User: How can a binder grip a helical surface where small hydrophobic patches of alanine, valine and isoleucine lie among polar side chains? The target is a DUF1542 domain-containing protein from Staphylococcus saccharolyticus.

Target: MEATNTHAQQQKQQIQANNNSTTEEKAQAEQNVDEAVATPATKVKDDARVAIEAKMTAQLQQINSNNIATTEEKEVAINNVNTHKQDALDDINSASSTQDVRTTQQNGINTINQDQPNAVKKKVTRMQLSQKAQEKKDQIG

Starting minibinder: SREFKLMTLDIMMNLVQLEIDILQQKIKESPGEEDAEERKKNIELLAQFRAKYAKLKAQKEALQ

Predicted structure:
């Protein structure tokens, strides 16, 4: 990092000396050079990875607690969660800016949140029937 | 200009390659278990800079 930063400052002199660019273009180019050698802080990436793992755990608990879906439907949803978790971790690992880490984290969480058993429509219908059955049981009981 | 953008991309790619080379050397120099956390950090950084290099290369190719 230190040697690369020293070389970056030397190269900014070349940017400033260019006769085919405006002051604004030079300022943007120098910012682009600084961003090229920068990385997100390790803490930001660590926190994003922790958030993705936490979302996976919560989603797996939700899938496993579903009492309407079949075992096979749950297995497919679990596999999707695991795949999407790994995709999100890979994208976080490859992120080149703090903004990219935040966007990737949110996209990964949203994708995992949609991983439910294939019976999403059947789940809604079964939940409505189960709620009505419980209401009737409570009236009798 | 296109020429200025290409010059800037070359500068950025050269700097990213320098960091890749530095990280590769650090990883080569730290094969032992006592450096495992630093080695893991350097491997992660290497992957980040390789991804940056690929993006910059694609941008340069789009301008040529």

Advisor: It has to cover those patches without burying polar groups that lack partners. All structures and binding outcomes here are computed, not measured. Each variant mutates the binder that is the running best.

User: What about isoleucine in place of Leu9, aspartate in place of Asn14 and histidine in place of Gln48?

Advisor: Leu9 and Asn14 lack steady contacts, and Gln48 grazes the target around Pro40. Predicted affinity decreases. His48 hydrogen-bonds to the target's Ala38 backbone and meets its Pro40, while the other two remain unengaged, so the contacts don't explain the loss.

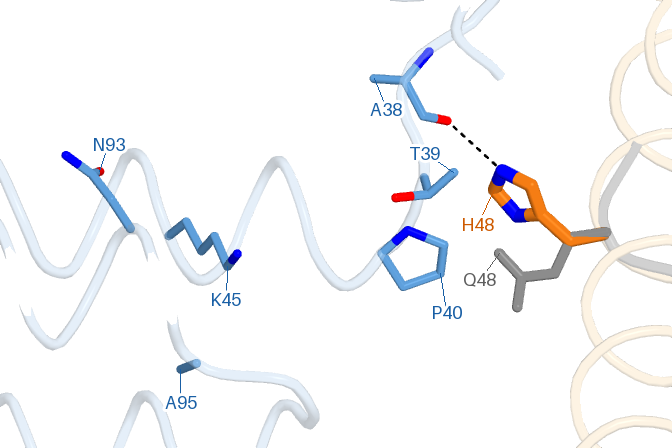
Histidine in place of Gln48 near target Ala38 and Pro40, with the old side chain gray, the new orange and the target blue. These views use one predicted model apiece and draw its polar contacts as dashes; the description keeps to bonds found in a majority of the models.

User: And aspartate in place of Asn14 with glutamate in place of Leu18?

Advisor: Leu18 rests against target His7. The pair is computed to be unfavorable. Glu18 hydrogen-bonds to that histidine, but Asp14 only brushes target Gln11, and binder Leu15 loses target Thr4. Desolvating the added charges may cost more than the bond returns.

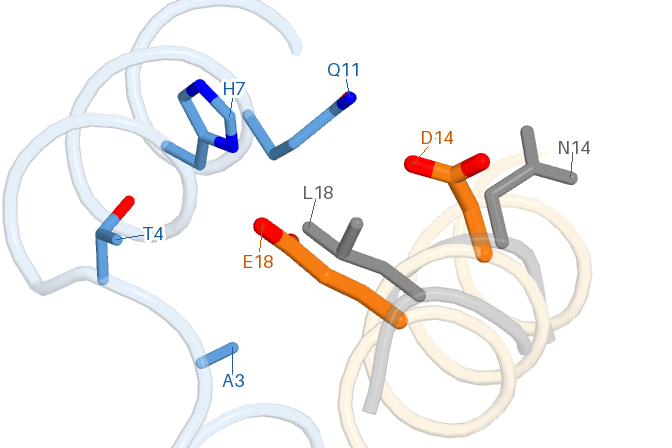
Glutamate in place of Leu18 and aspartate in place of Asn14, near target His7 and Gln11.

User: What about tyrosine in place of Met7, valine in place of Thr8 and serine in place of Glu19?

Advisor: Met7 covers target Ile15 and Asn18, Thr8 meets target Ala29, and Glu19 hydrogen-bonds to target Met1 and Thr4. The modelled interface improves, making this the running best. Val8 keeps the alanine contact, Tyr7 and Ser19 touch only lightly, and binder Leu23 reaches target Met1. Trading a hydroxyl for a methyl plausibly suits alanine, though no mutation is isolated.

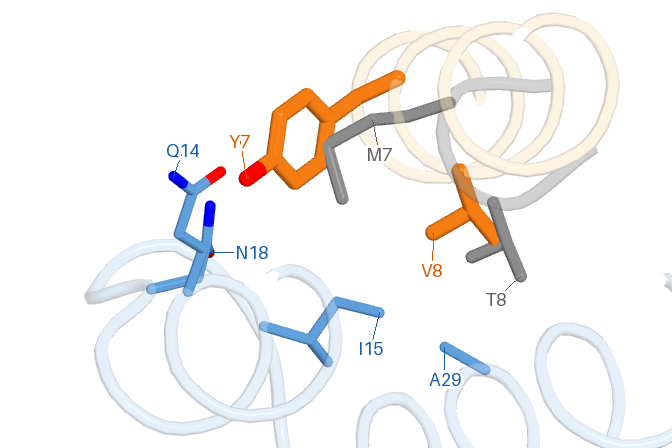
Tyrosine in place of Met7 and valine in place of Thr8, near target Ile15, Asn18 and Ala29.

User: Lysine in place of Phe4, valine in place of Leu45 and glutamate in place of Gln48?

Advisor: Phe4 lies against target Asn18, Ser21, Glu25 and Ala29, Leu45 meets target Thr39, and Gln48 skims target Pro40. Predicted affinity decreases sharply. No reliable binding arrangement emerges, perhaps because lysine cannot replace the ring's broad face.

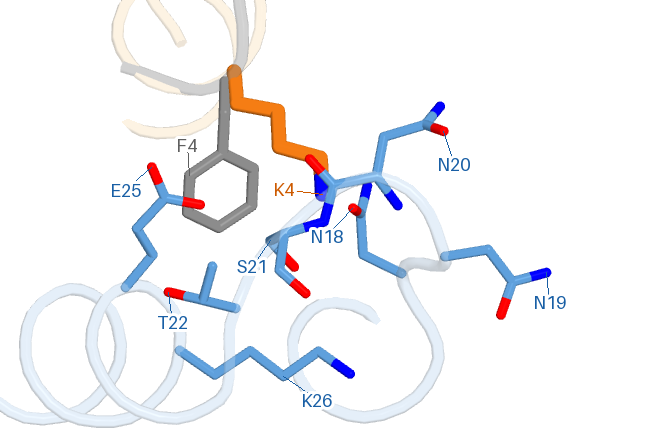
Lysine in place of Phe4, overlaid on the earlier pose near target Ser21 and Glu25.

User: Glutamate in place of both Leu18 and Lys41?

Advisor: Leu18 contacts target Thr4 and His7, while Lys41 has no steady partner. Predicted affinity is about unchanged, so the running best stays. Glu18 hydrogen-bonds to target His7, and Glu41 to the target's Thr98 backbone. Asp14 may therefore have caused the earlier loss, unless Glu41 compensates here.

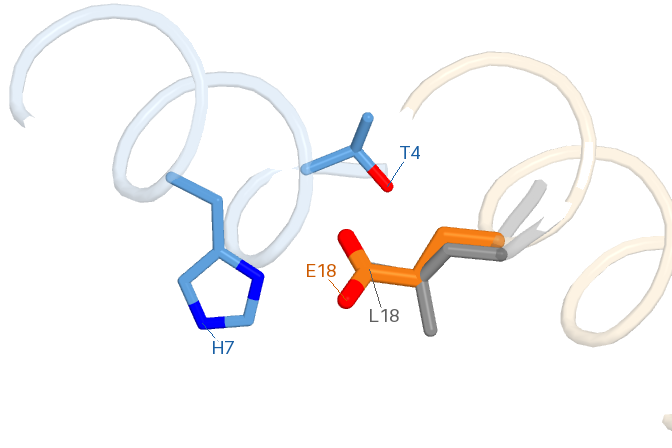
Glutamate in place of Leu18 beside target Thr4 and His7.

User: How about valine in place of Ser1, threonine in place of Tyr7 and leucine in place of Phe49?

Advisor: Ser1's backbone hydrogen-bonds to target Glu25, Tyr7 grazes the surface, and Phe49 covers target Met1, Val37 and Thr39. This variant scores far below the running best. Its placement is too uncertain to single out a cause.

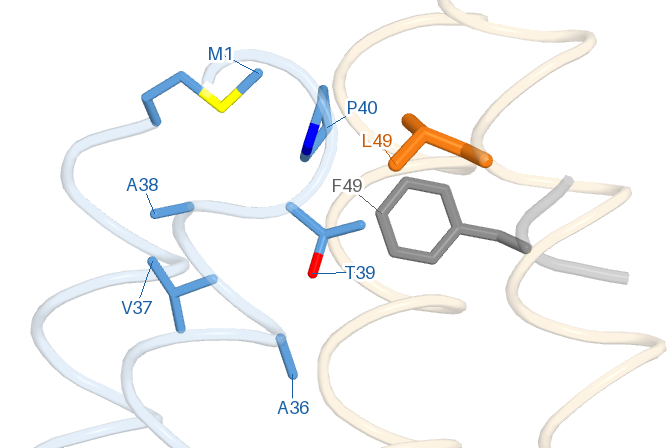
Leucine in place of Phe49 near target Met1, Val37 and Thr39.

User: Valine in place of Ile11, with glutamate in place of Lys41?

Advisor: Ile11 sits against target Gln11 and Ile15, and Lys41 is unengaged. Predicted binding holds roughly level, and neither mutation is kept. Val11 retains only the glutamine contact and Glu41 finds no steady partner, suggesting that position 11 tolerates a slightly smaller hydrophobic group.

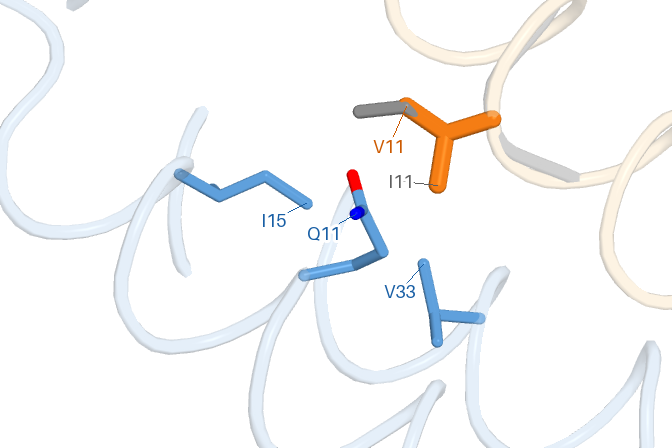
Valine in place of Ile11 near target Gln11 and Ile15.

User: Glutamate in place of Ile11, alanine in place of Met12 and methionine in place of Leu15?

Advisor: Next to Ile11's patch, Met12 covers target Asn32, Val33 and Ala36, and Leu15 covers target His7, Ala8 and Val37. The modelled interface deteriorates greatly. The binder shifts, with Glu11 hydrogen-bonding to target His7 and Gln11, Ala12 keeping only target Asn32, and Met15 moving toward target Ala41. Disrupting this hydrophobic stripe probably unseats the helix.

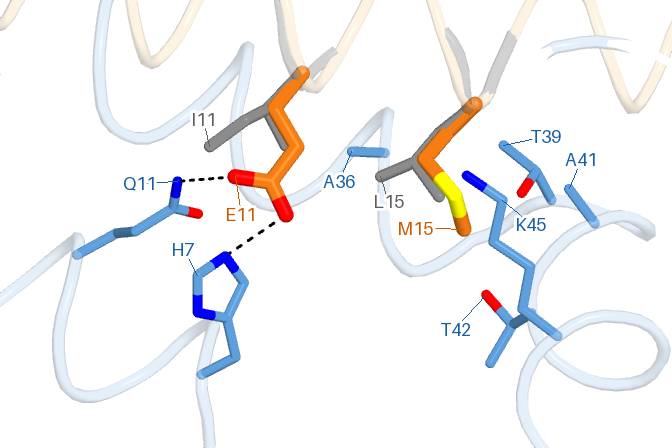
Methionine in place of Leu15 and glutamate in place of Ile11 near target His7, Gln11 and Ala41, with the old binder overlaid on the new pose.

User: Phenylalanine in place of Met12, asparagine in place of Ser19 and valine in place of Phe49?

Advisor: Met12 and Phe49 cover the patches around target Val33 and Val37, and Ser19 skims target Met1 and Thr4. The combination is computed to be strongly unfavorable, with no dependable pose. A rigid ring may fit poorly where methionine can bend.

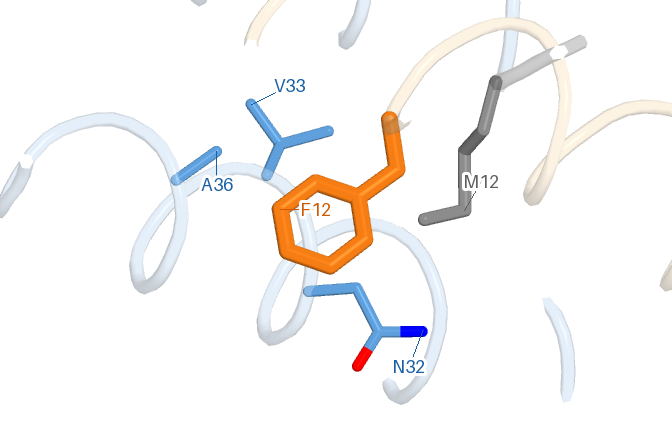
Phenylalanine in place of Met12 near target Asn32, Val33 and Ala36.

User: Histidine in place of Gln48, with valine in place of Phe49?

Advisor: Gln48 brushes target Pro40, and Phe49 lies on target Met1, Val37 and Thr39. The pair is predicted to boost binding and joins the running best. His48 meets target Lys43, Val49 meets target Pro40, binder Leu45 moves onto both, and binder Asn42 hydrogen-bonds to target Arg102. The smaller valine may let the second helix resettle, though the mutations share the credit.

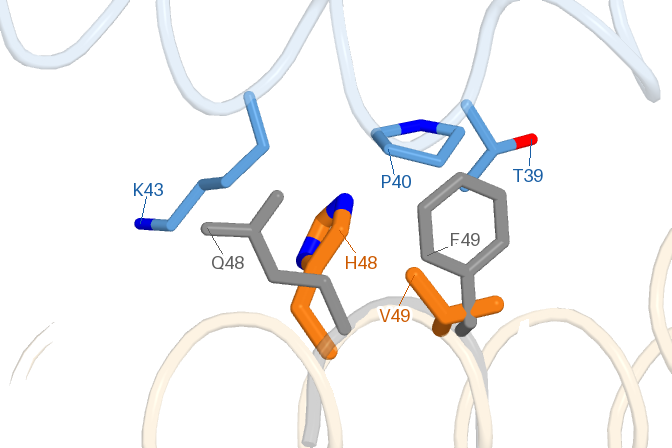
Valine in place of Phe49 and histidine in place of Gln48 near target Pro40 and Lys43, with the old binder overlaid on the new pose.

User: Isoleucine in place of Leu18 and asparagine in place of Leu45?

Advisor: Leu18 touches target Thr4 and His7, and Leu45 spans target Pro40, Lys43 and Val44. Predicted affinity decreases steeply. Ile18 keeps its partners, but Asn45 holds only the proline, and the bond to target Arg102 disappears. A polar amide probably suits this hydrocarbon patch poorly.

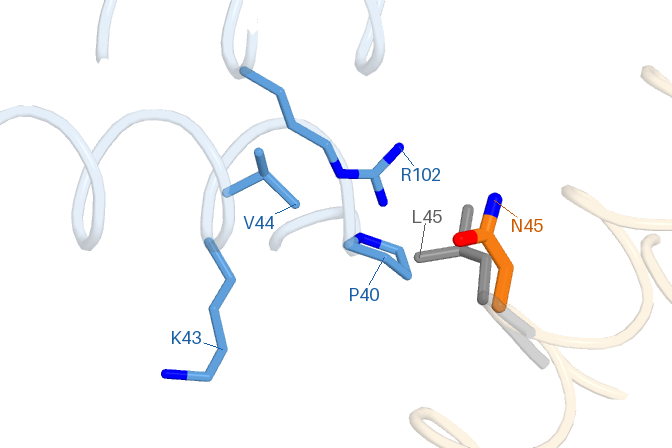
Asparagine in place of Leu45 near target Pro40, Lys43 and Val44.

User: Leucine in place of both Ile11 and Lys41, plus alanine in place of Val49?

Advisor: Ile11 contacts target Gln11 and Ile15, Lys41 grazes target Arg102, and Val49 rests on target Pro40. This scores far below the running best. Leu11 keeps both partners and Leu41 meets target Thr98 and Arg102, but Ala49 loses steady contact, and binder Met12, Val16 and Asn42 each lose an interaction. Both helices may be seated less well.

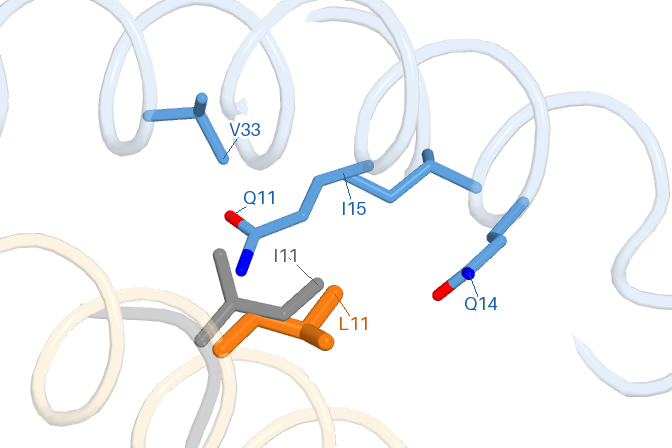
Leucine in place of Ile11 near target Gln11, Ile15 and Val33.

User: What of tryptophan in place of Val8 and histidine in place of Ser19?

Advisor: Val8 sits on target Ala29, while Ser19 lightly touches target Thr4 and Pro40. These mutations are predicted to diminish binding severely. The binder finds no convincing position, possibly because one or both rings lack room.

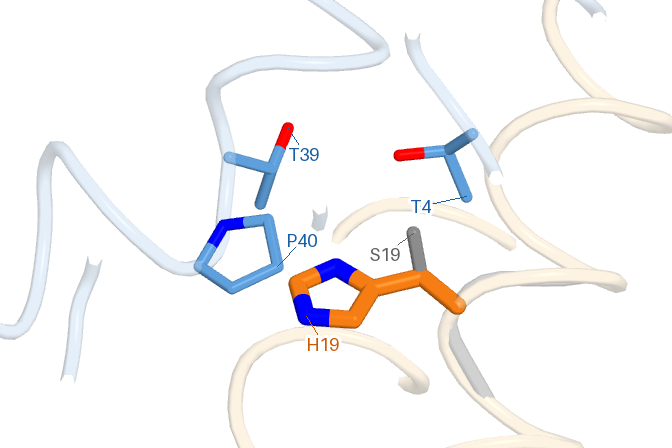
Histidine in place of Ser19, overlaid on the earlier pose near target Thr4 and Pro40.

User: Tyrosine in place of Phe4 and lysine in place of Ser19?

Advisor: Phe4 occupies the patch around target Ser21 and Glu25, and Ser19 skims target Thr4 and Pro40. The modelled interface deteriorates drastically, leaving the pose unresolved. Either the added hydroxyl or the long, charged lysine could be responsible.

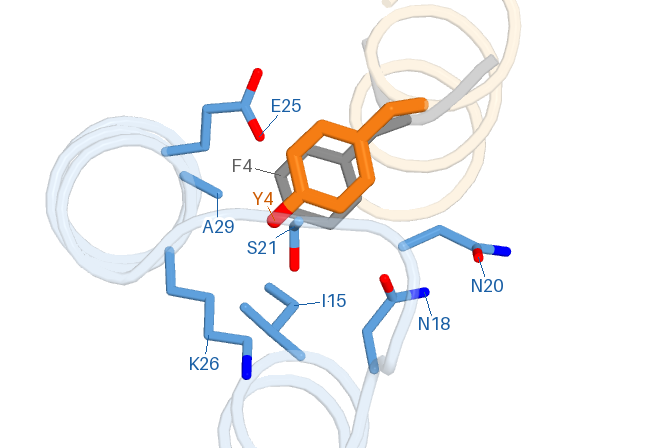
Tyrosine in place of Phe4, overlaid on the earlier pose near target Ser21 and Glu25.

User: Phenylalanine in place of Ile11 and tyrosine in place of Asn42?

Advisor: Ile11 lies against target Gln11 and Ile15, and Asn42 hydrogen-bonds to target Arg102. The pair is computed to be highly unfavorable. No trustworthy pose results, and crowding by either ring is a plausible cause.

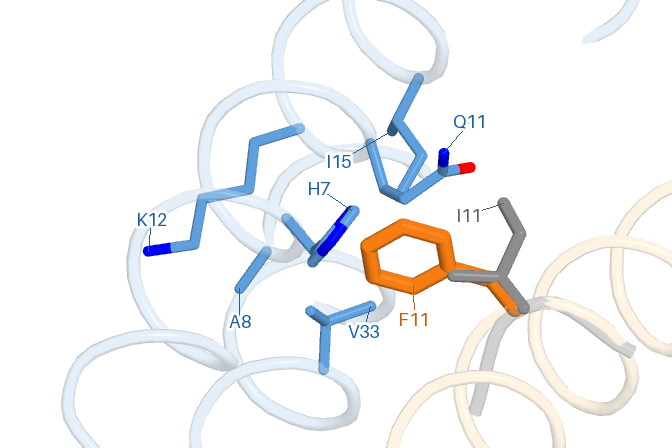
Phenylalanine in place of Ile11, overlaid on the earlier pose near target Gln11 and Ile15.

User: Arginine in place of Ser1 and proline in place of Phe4?

Advisor: Both old residues contact target Glu25, Ser1 through its backbone and Phe4 as part of its wider patch. Predicted affinity decreases greatly, with no clear placement. Proline removes the aromatic surface and may distort the helix's start.

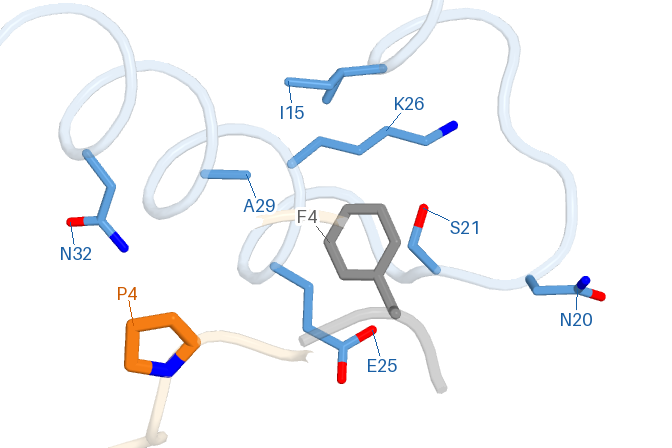
Proline in place of Phe4, overlaid on the earlier pose near target Glu25 and Ala29.

User: Which design is best overall?

Advisor: The one carrying Tyr7, Val8, Ser19, His48 and Val49, which scores far above the start and has a confidently predicted interface.

Its sequence: SREFKLYVLDIMMNLVQLSIDILQQKIKESPGEEDAEERKKNIELLAHVRAKYAKLKAQKEALQ

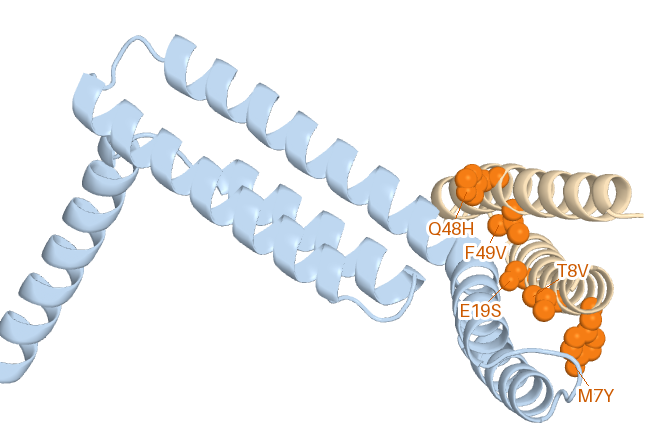
The whole complex, with the target pale blue, the binder pale orange and side chains that differ from the start as orange spheres.

User: What does this target want from a binder?

Advisor: The predictions favor a hydrophobic stripe on the binder's first helix: an aromatic Phe4 by target Glu25, compact Val8 and Val16 on target Ala29 and Ala36, aliphatic Ile11 on target Ile15, flexible Met12 on target Val33, and Leu15 and Leu18 around target His7. On the second helix, they favor aliphatic Leu45 and Val49 around target Pro40, His48 against target Lys43, and polar Asn42 bonding to target Arg102.

They disfavor replacing Phe4, putting rings at binder positions 8, 11, 12 or 42, enlarging Ser19, making position 45 polar or trimming position 49 to alanine. Each of these warnings is inferred from combined mutations. In these models, new hydrogen bonds do not reliably make up for lost hydrophobic packing.